Target, a gamma-butyrobetaine hydroxylase-like N-terminal domain-containing protein from Verrucomicrobiota: MPQLTPTNIQPIGSELAIAWSDGTESYLPLEALRRACPCAACGGEPDVLGRIIRPEVTYTPQSFVLKGFSVVGGYALQPSWADGHGTGLYTFPYLQRLAAEAASGQTP

Starting binder, an 82-residue minibinder: NHHFYNTARGRRILRKFLRILRALIRFALSTILRRGGSKGEIRRAARAIVRRAKKLGKEEGVSEKEAEELAIINIIEYIRAN

The predicted pose of the binder on its target:
């Protein structure tokens, strides 16, 4: 079964709005999106013992300002932030998970 | 809200909120209107826009009442123009 893909992606105020191929919509607060960045520099990686080593991330107000984004390989979104960070690849299932958490009021 | 419009700060807040609101309306309604969506679809989308406009308005310093009023006016305008 095909997974959901974005049909429209727009920053609106403090949120990123995503329309999905099934006609549903998600609204992701930009701060939540940034704090959930999955790249190794933000989210860490498992070490040889299986532990997640999470680096300390320092945020400035510019860390939550979106400069742009691109869709990569038909499977992920890559935001570019005003603090120069742009290494996170958010897969479409990961974005859907984050959107569900935001809708339930379960923020990071 | 006459008091809100009477200060330079209030006018800046209103202009910014209106830009955000118009972007939201276009995002939520443009496809529905283009494909000739049902009256029920349009009504459901309008209610969702109003609810989200209140949330976004609070973040911008616009009261829930004002955000709702502005959303309804701008939704009607958008539908009439498209």
């Amino acid at each position: 079964m095909p997974q959901l893909t974005p049909t429209n992606i727009q920053p609106i105020g403090s949120e990123l709005a995503i329309a999905w191929s099934d006609g549903t919509e998600s609204y992701l607060p930009l701060e939540a999106l940034r704090r959930a960045c999955p790249c190794a520099a933000c989210g860490g990686e498992p070490d040889v013992l299986g532990r997640i080593i999470r680096p300390e991330v320092t945020y400035t107000p510019q860390s939550f300002v979106l400069k742009g984004f691109s869709v990569v390989g038909g499977y992920a979104l890559q935001p570019s932030w005003a603090d120069g960070h742009g290494t996170g690849l958010y897969t479409f299932p990961y974005l859907q998970r984050l959107a569900a958490e935001a809708a339930s009021g379960q923020t990071p | 809200n006459h008091h809100f419009y009477n200060t330079a700060r209030g006018r800046r807040i209103l202009r910014k909120f209106l830009r955000i609101l118009r972007a939201l309306i276009r995002f939520a309604l443009s496809t529905i209107l283009r494909r000739g969506g049902s009256k029920g679809e349009i009504r459901r989308a309008a209610r969702a826009i109003v609810r989200r406009a209140k949330k976004l308005g609070k973040e911008e310093g616009v009261s829930e009442k004002e955000a709702e009023e502005l959303a309804i006016i701008n939704i009607i305008e958008y539908i009439r123009a498209n």

The site comprised target strand residues Asn8, Gln10, Ile12, Glu15, Ala17, Ile18, Ala19, Glu25 and Tyr27, together with loop residues Gly13 and Ser14. In helix 1 of the starting binder, Ile20 lay against target Ile12 and Gly13, Leu24 against target Ile12 and Tyr27, and Phe27 across the strands. In helix 2, Arg52 formed a salt bridge with target Glu15 and rested on target Tyr27, while Glu59 hydrogen-bonded to target Ser14.

All structures and effects on binding were computed, not measured. Each variant was made by substitution in the working design, the best binder up to that point, and was compared with it.

## Variant 1

The Arg52→Leu variant was predicted to bind less tightly than the working design. Leucine can neither pair with target Glu15 nor reach as far as arginine, so loss of the salt bridge was a plausible cause. The variant could not be placed reliably on the target, leaving its contacts unknown.

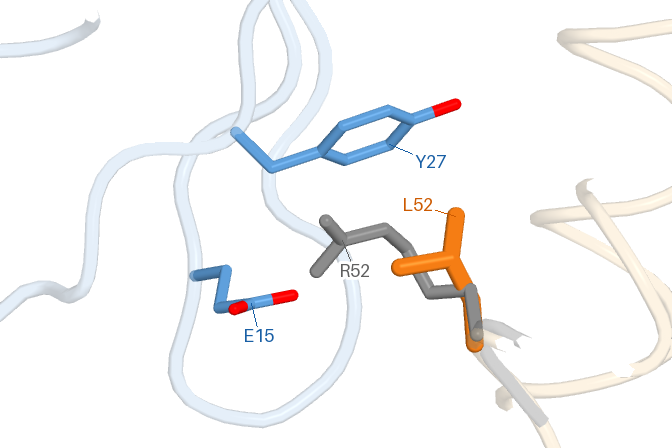
Arg52→Leu overlaid on the earlier pose near target Glu15 and Tyr27, with the old side chain in gray, the new one in orange and target residues in blue. These views use one predicted model apiece and draw its polar contacts as dashes; the description keeps to bonds found in a majority of the models.

## Variant 2

The binder was changed by Phe27→His and Lys55→Arg, and the predicted consequence was impaired binding. Phe27 had covered target Asn8, Gln10, Ile12, Ala17, Ile18, Ala19, Glu25 and Tyr27, whereas Lys55, in helix 2, had only grazed target Glu15. No dependable complex emerged. A smaller, more polar ring on that broad patch was the likelier cause, although the two effects were not separated.

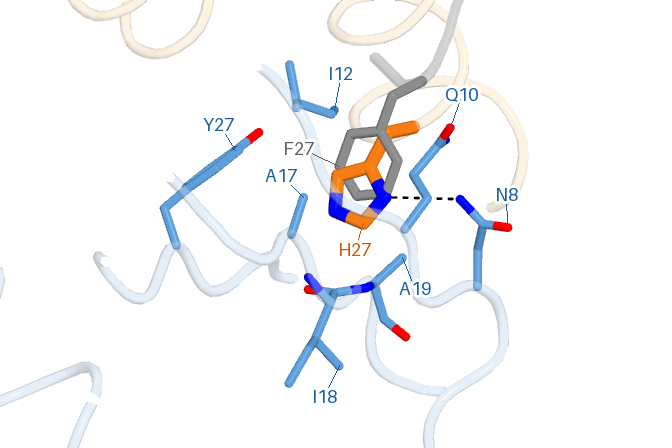
Phe27→His with target Asn8, Gln10, Ile12, Ala17, Ile18, Ala19 and Tyr27.

## Variant 3

Together, Arg52→Asp and Lys55→Asn appeared to leave the modelled affinity lower. The pair removed two positive charges near target Glu15 and put a carboxylate in place of its salt-bridge partner. Repulsion may have contributed, but the binding geometry was too uncertain to show it.

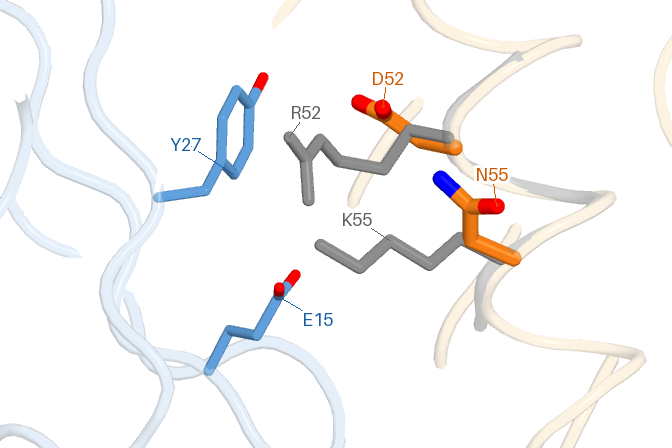
Arg52→Asp and Lys55→Asn overlaid on the earlier pose, with target Glu15 and Tyr27.

## Variant 4

The predicted affinity of the Glu59→Tyr variant stayed about level with that of the working design. The hydrogen bond to target Ser14 gave way to glancing contacts with target Ser14 and Pro108. That bond was therefore either of modest value or offset by the new ring. The substitution was not retained.

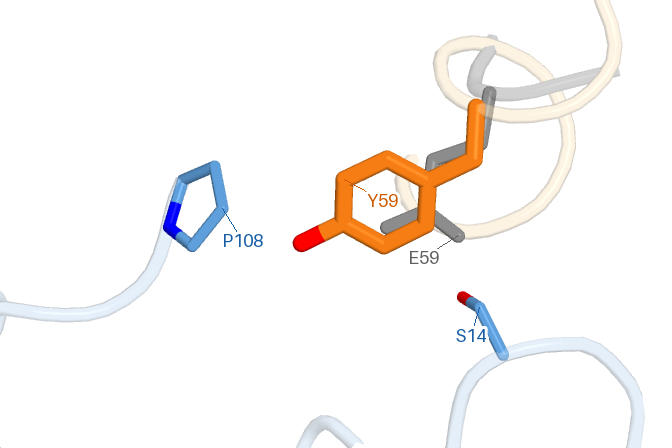
Glu59→Tyr with target Ser14 and Pro108.

## Variant 5

The combination of Leu24→Ala, Phe27→Tyr and Leu56→Asn registered a drop in computed affinity. Alanine shortened a side chain that had met target Ile12 and Tyr27, and tyrosine added a hydroxyl to the binder's central ring. Asparagine replaced a helix 2 leucine that had brushed target Ile12 and Glu15. All three changes made the face less hydrophobic, but none could be singled out, and the complex was not reliably modelled.

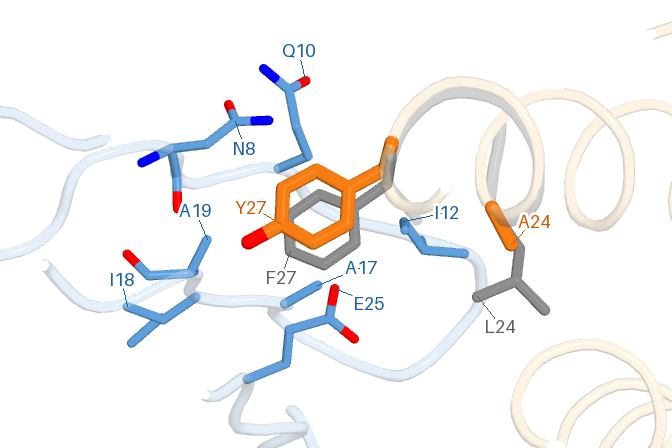
Phe27→Tyr and Leu24→Ala overlaid on the earlier pose, with target residues including Asn8, Gln10, Ile12 and Glu25.

## Variant 6

The affinity of the Leu56→Tyr variant was estimated to be far higher than that of the working design. Where leucine had made only marginal contact, tyrosine settled against target Ile12 and Glu15 and hydrogen-bonded to the latter. A large ring bearing a hydroxyl appeared well suited to a spot where a hydrophobic residue adjoins an acidic one. In this design, binder Lys55 also formed a salt bridge with target Glu15. The variant became the working design.

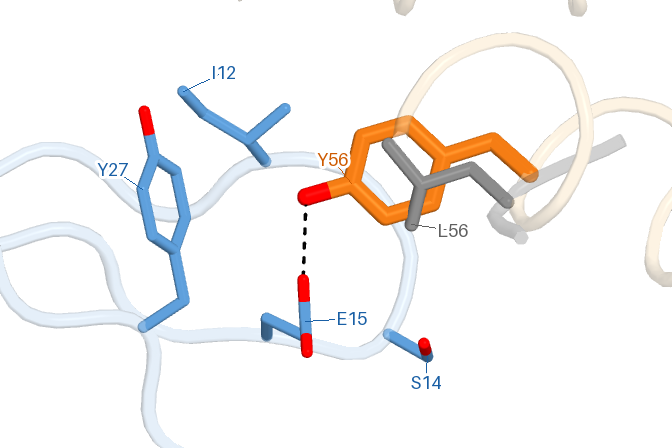
Leu56→Tyr with target Ile12, Ser14, Glu15 and Tyr27.

## Variant 7

The variant carrying Ile20→Leu, Arg52→Gln and Glu59→Gln was expected to bind much less tightly than the working design. Binder Gln52 kept the contact with target Tyr27 but offered Glu15 a neutral hydrogen bond in place of the salt bridge. Binder Gln59 lost the bond to target Ser14, and position 20 shifted from target Gly13 to Ile12. Elsewhere, binder Ala23 gained contact with target Ile12, while Tyr56 no longer rested against target Glu15. Weaker engagement of Glu15 was one possible explanation among these simultaneous changes.

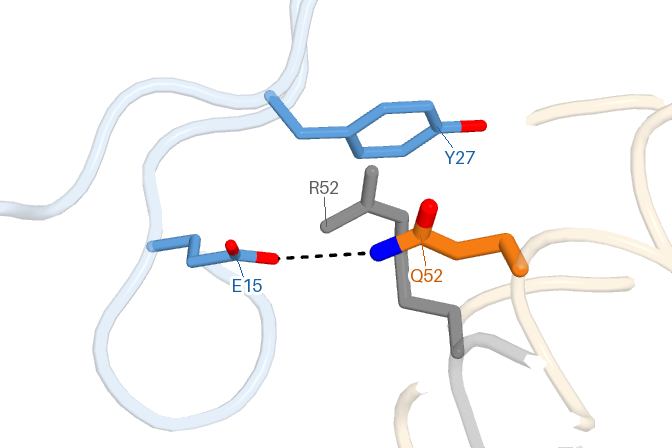
Arg52→Gln with target Glu15 and Tyr27.

## Variant 8

Tyr56→Leu and Ile72→Thr were introduced together, and a large impairment of binding was predicted. The restored leucine lay against target Glu15 but lacked the hydrogen bond and the close contact with target Ile12. Binder position 72, in helix 3, had no steady target contact with either side chain. Given variant 6, the reversion at position 56 probably accounted for most of the loss.

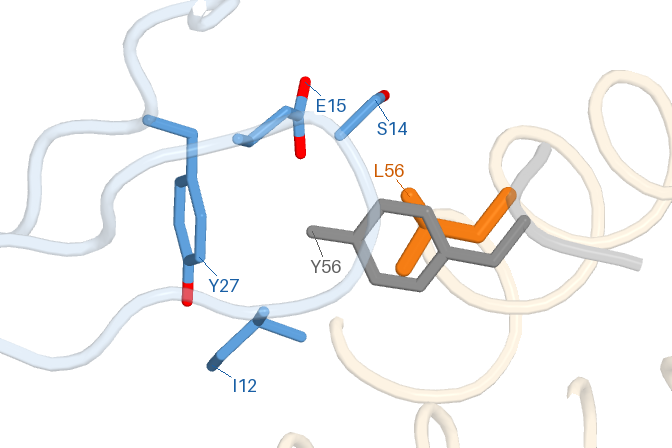
Tyr56→Leu with target Ile12, Ser14, Glu15 and Tyr27.

## Variant 9

Arg52→Ile, Lys55→Gln and Tyr56→Phe seemed to leave the computed affinity far lower. The set removed both positive charges and the hydroxyl that had engaged target Glu15, and no trustworthy placement was obtained. Keeping a ring at binder position 56 was apparently insufficient, although the value of the hydroxyl alone remained untested.

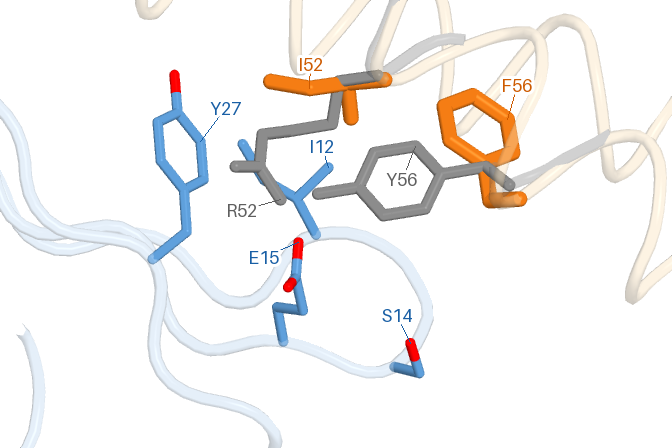
Tyr56→Phe and Arg52→Ile overlaid on the earlier pose, with target Ile12, Ser14, Glu15 and Tyr27.

## Variant 10

The predicted affinity of the Phe27→Gln variant fell far below that of the working design. This single substitution isolated the importance of binder Phe27. The variant's position on the target was uncertain, but a flexible, polar amide would be a poor replacement for a flat ring covering target Ile12, Ala17, Ala19 and their neighbors.

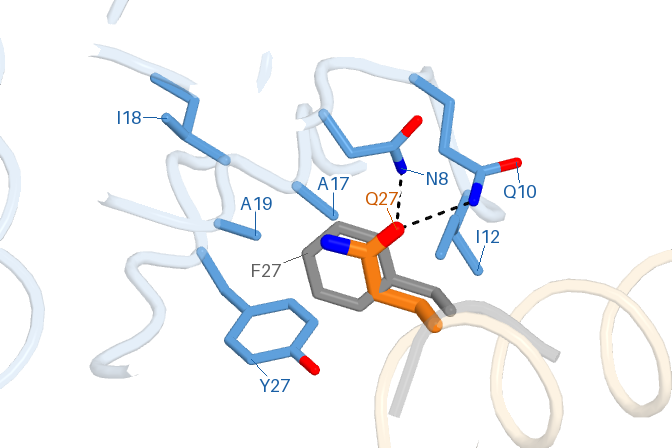
Phe27→Gln with target Asn8, Gln10, Ile12, Ala17, Ile18, Ala19 and Tyr27.

## Variant 11

The pairing of Ala23→Ile and Phe27→Ala registered a large drop in computed affinity. Binder Ala23, in helix 1, had only skimmed target Ile12. Extra bulk there evidently did not make up for removal of the ring one turn away, and could itself have been unfavorable. No well-defined complex was available to distinguish these possibilities.

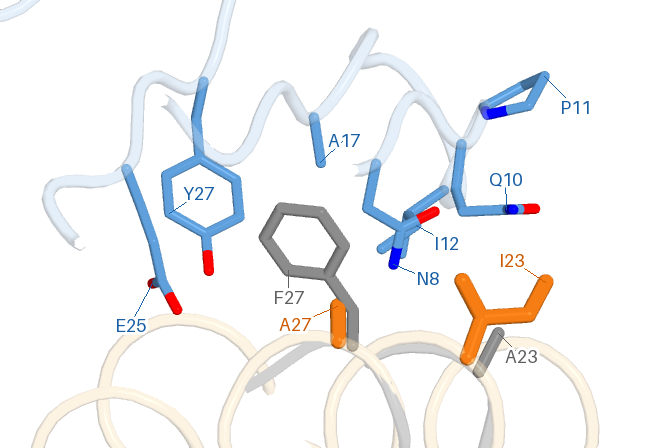
Phe27→Ala and Ala23→Ile overlaid on the earlier pose, with target residues including Gln10, Ile12, Ala17 and Tyr27.

## Variant 12

With Phe27→Trp and Glu59→Arg, affinity was estimated to be far lower than that of the working design. Tryptophan covered the same target residues as phenylalanine and added a hydrogen bond to target Tyr27. Arginine lay against target Ser14 without the former hydrogen bond, and binder Leu24 lost contact with target Tyr27. These contacts did not explain so large a decline. Either the bulkier ring or the charge reversal could have been responsible.

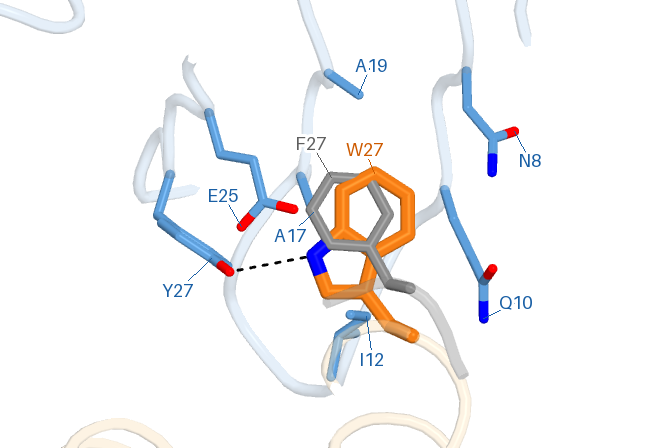
Phe27→Trp with target Asn8, Gln10, Ile12, Ala17, Ala19, Glu25 and Tyr27.

## Variant 13

The variant carrying Phe4→His and Ala28→Lys was predicted to bind more tightly than the working design. Binder Ala28, in helix 1, had scarcely reached target Glu25 and Tyr27, whereas the long, positively charged lysine formed a salt bridge with Glu25. Binder Ile20 regained contact with target Ile12, and Leu24 lost its contact with target Tyr27. Position 4, in a binder loop, made no steady target contact before or after, so the salt bridge was the likelier source of the gain, though it was not tested alone. Both substitutions were carried forward.

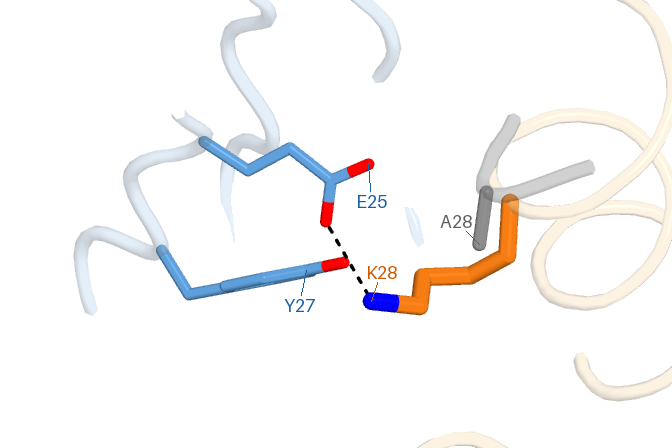
Ala28→Lys with target Glu25 and Tyr27.

## Variant 14

The binder was next changed by Leu24→His, with weaker binding as the predicted result. Histidine kept the contact with target Ile12 and also met target Tyr27, forming a hydrogen bond with it. However, binder Phe27 lost its own contact with that tyrosine. The new bond may not have repaid this disturbance or the cost of placing a polar ring beside a hydrophobic side chain.

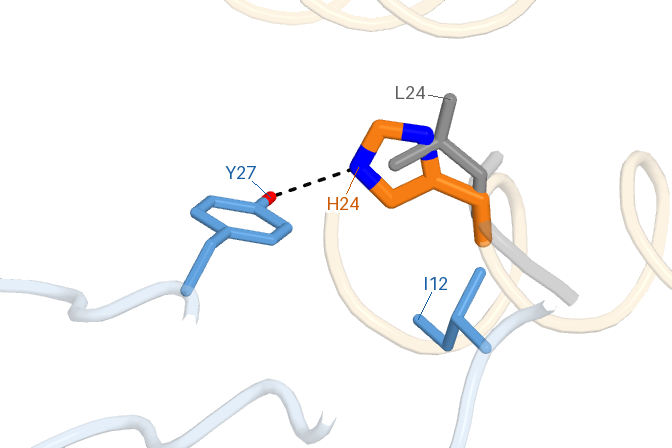
Leu24→His with target Ile12 and Tyr27.

## Variant 15

Tyr5→His, Asn6→Ser and Leu21→Val together appeared to leave the modelled affinity higher. Binder positions 5 and 6 lay in a loop and position 21 in helix 1, and none had steady target contact before or after. The only interface change was that binder Ile20 lost contact with target Ile12, so the contacts did not account for the gain. All three substitutions were retained in the working design.

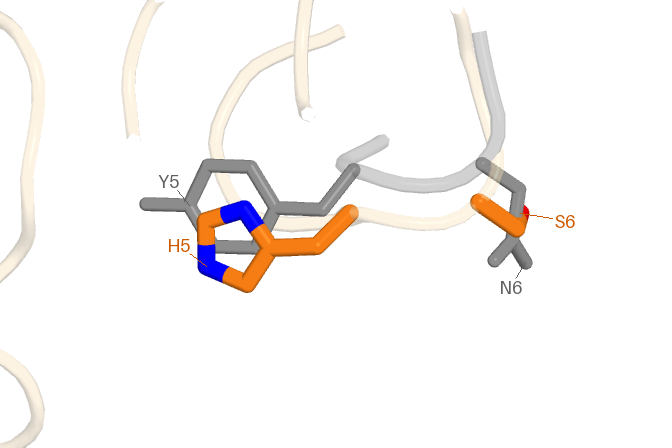
Tyr5→His and Asn6→Ser, with no target residue close enough to be drawn.

## Variant 16

The predicted affinity of the variant with Arg52→Leu, Tyr56→Leu and Glu59→Asp sank far below that of the working design. Binder Leu52 only grazed target Tyr27, Leu56 only grazed target Ile12, and the shorter Asp59 lost the bond to target Ser14. Binder Lys55, although unchanged, also lost its salt bridge. Target Glu15 was thus left without its polar partners, consistent with variants 1 and 8.

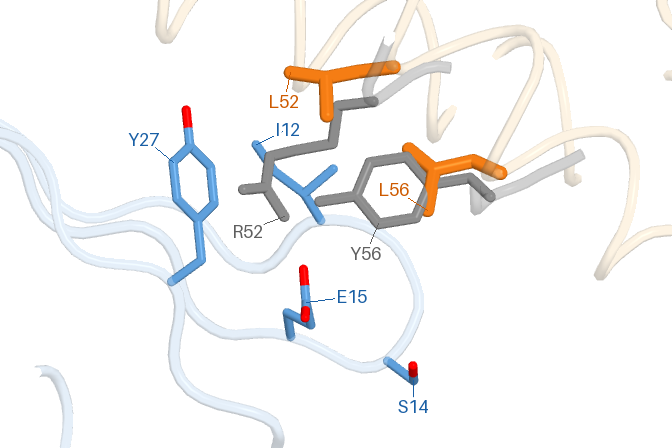
Tyr56→Leu and Arg52→Leu with target Ile12, Ser14, Glu15 and Tyr27.

## Final design

The best design overall was variant 15, which combined Phe4→His, Tyr5→His, Asn6→Ser, Leu21→Val, Ala28→Lys and Leu56→Tyr. It was predicted to bind far more tightly than the starting binder, and its interface was modelled with confidence.

Final sequence: NHHHHSTARGRRILRKFLRIVRALIRFKLSTILRRGGSKGEIRRAARAIVRRAKKYGKEEGVSEKEAEELAIINIIEYIRAN

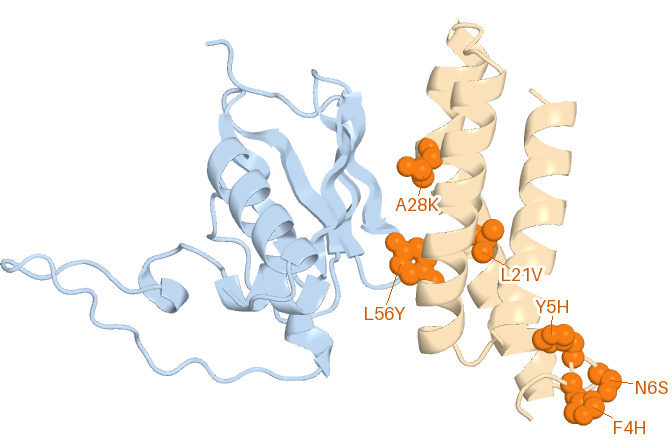
The final complex, with the target in pale blue, the binder in pale orange and side chains that differ from the start as orange spheres.

The predictions favored a hydrophobic center on binder helix 1. Phe27 spanned the target strands, supported by an aliphatic Leu24 against target Ile12, with Ile20 beside target Gly13. They also favored complementary partners for the target's two glutamates: Lys28 for Glu25, and Arg52, Lys55 and Tyr56 for Glu15. Binder Tyr56, which combined a hydrogen bond with cover for target Ile12, gave the largest gain. Binder Glu59 bonded to target Ser14, but tyrosine served about equally well there.

The predictions disfavored removing the positive charge at binder position 52, returning to leucine at 56 and placing histidine at 24. Every variant that replaced Phe27 also fared worse, although only glutamine was tested alone. An added hydrogen bond to target Tyr27 did not in itself improve predicted binding, and both variants that gained one lost a neighboring hydrophobic contact.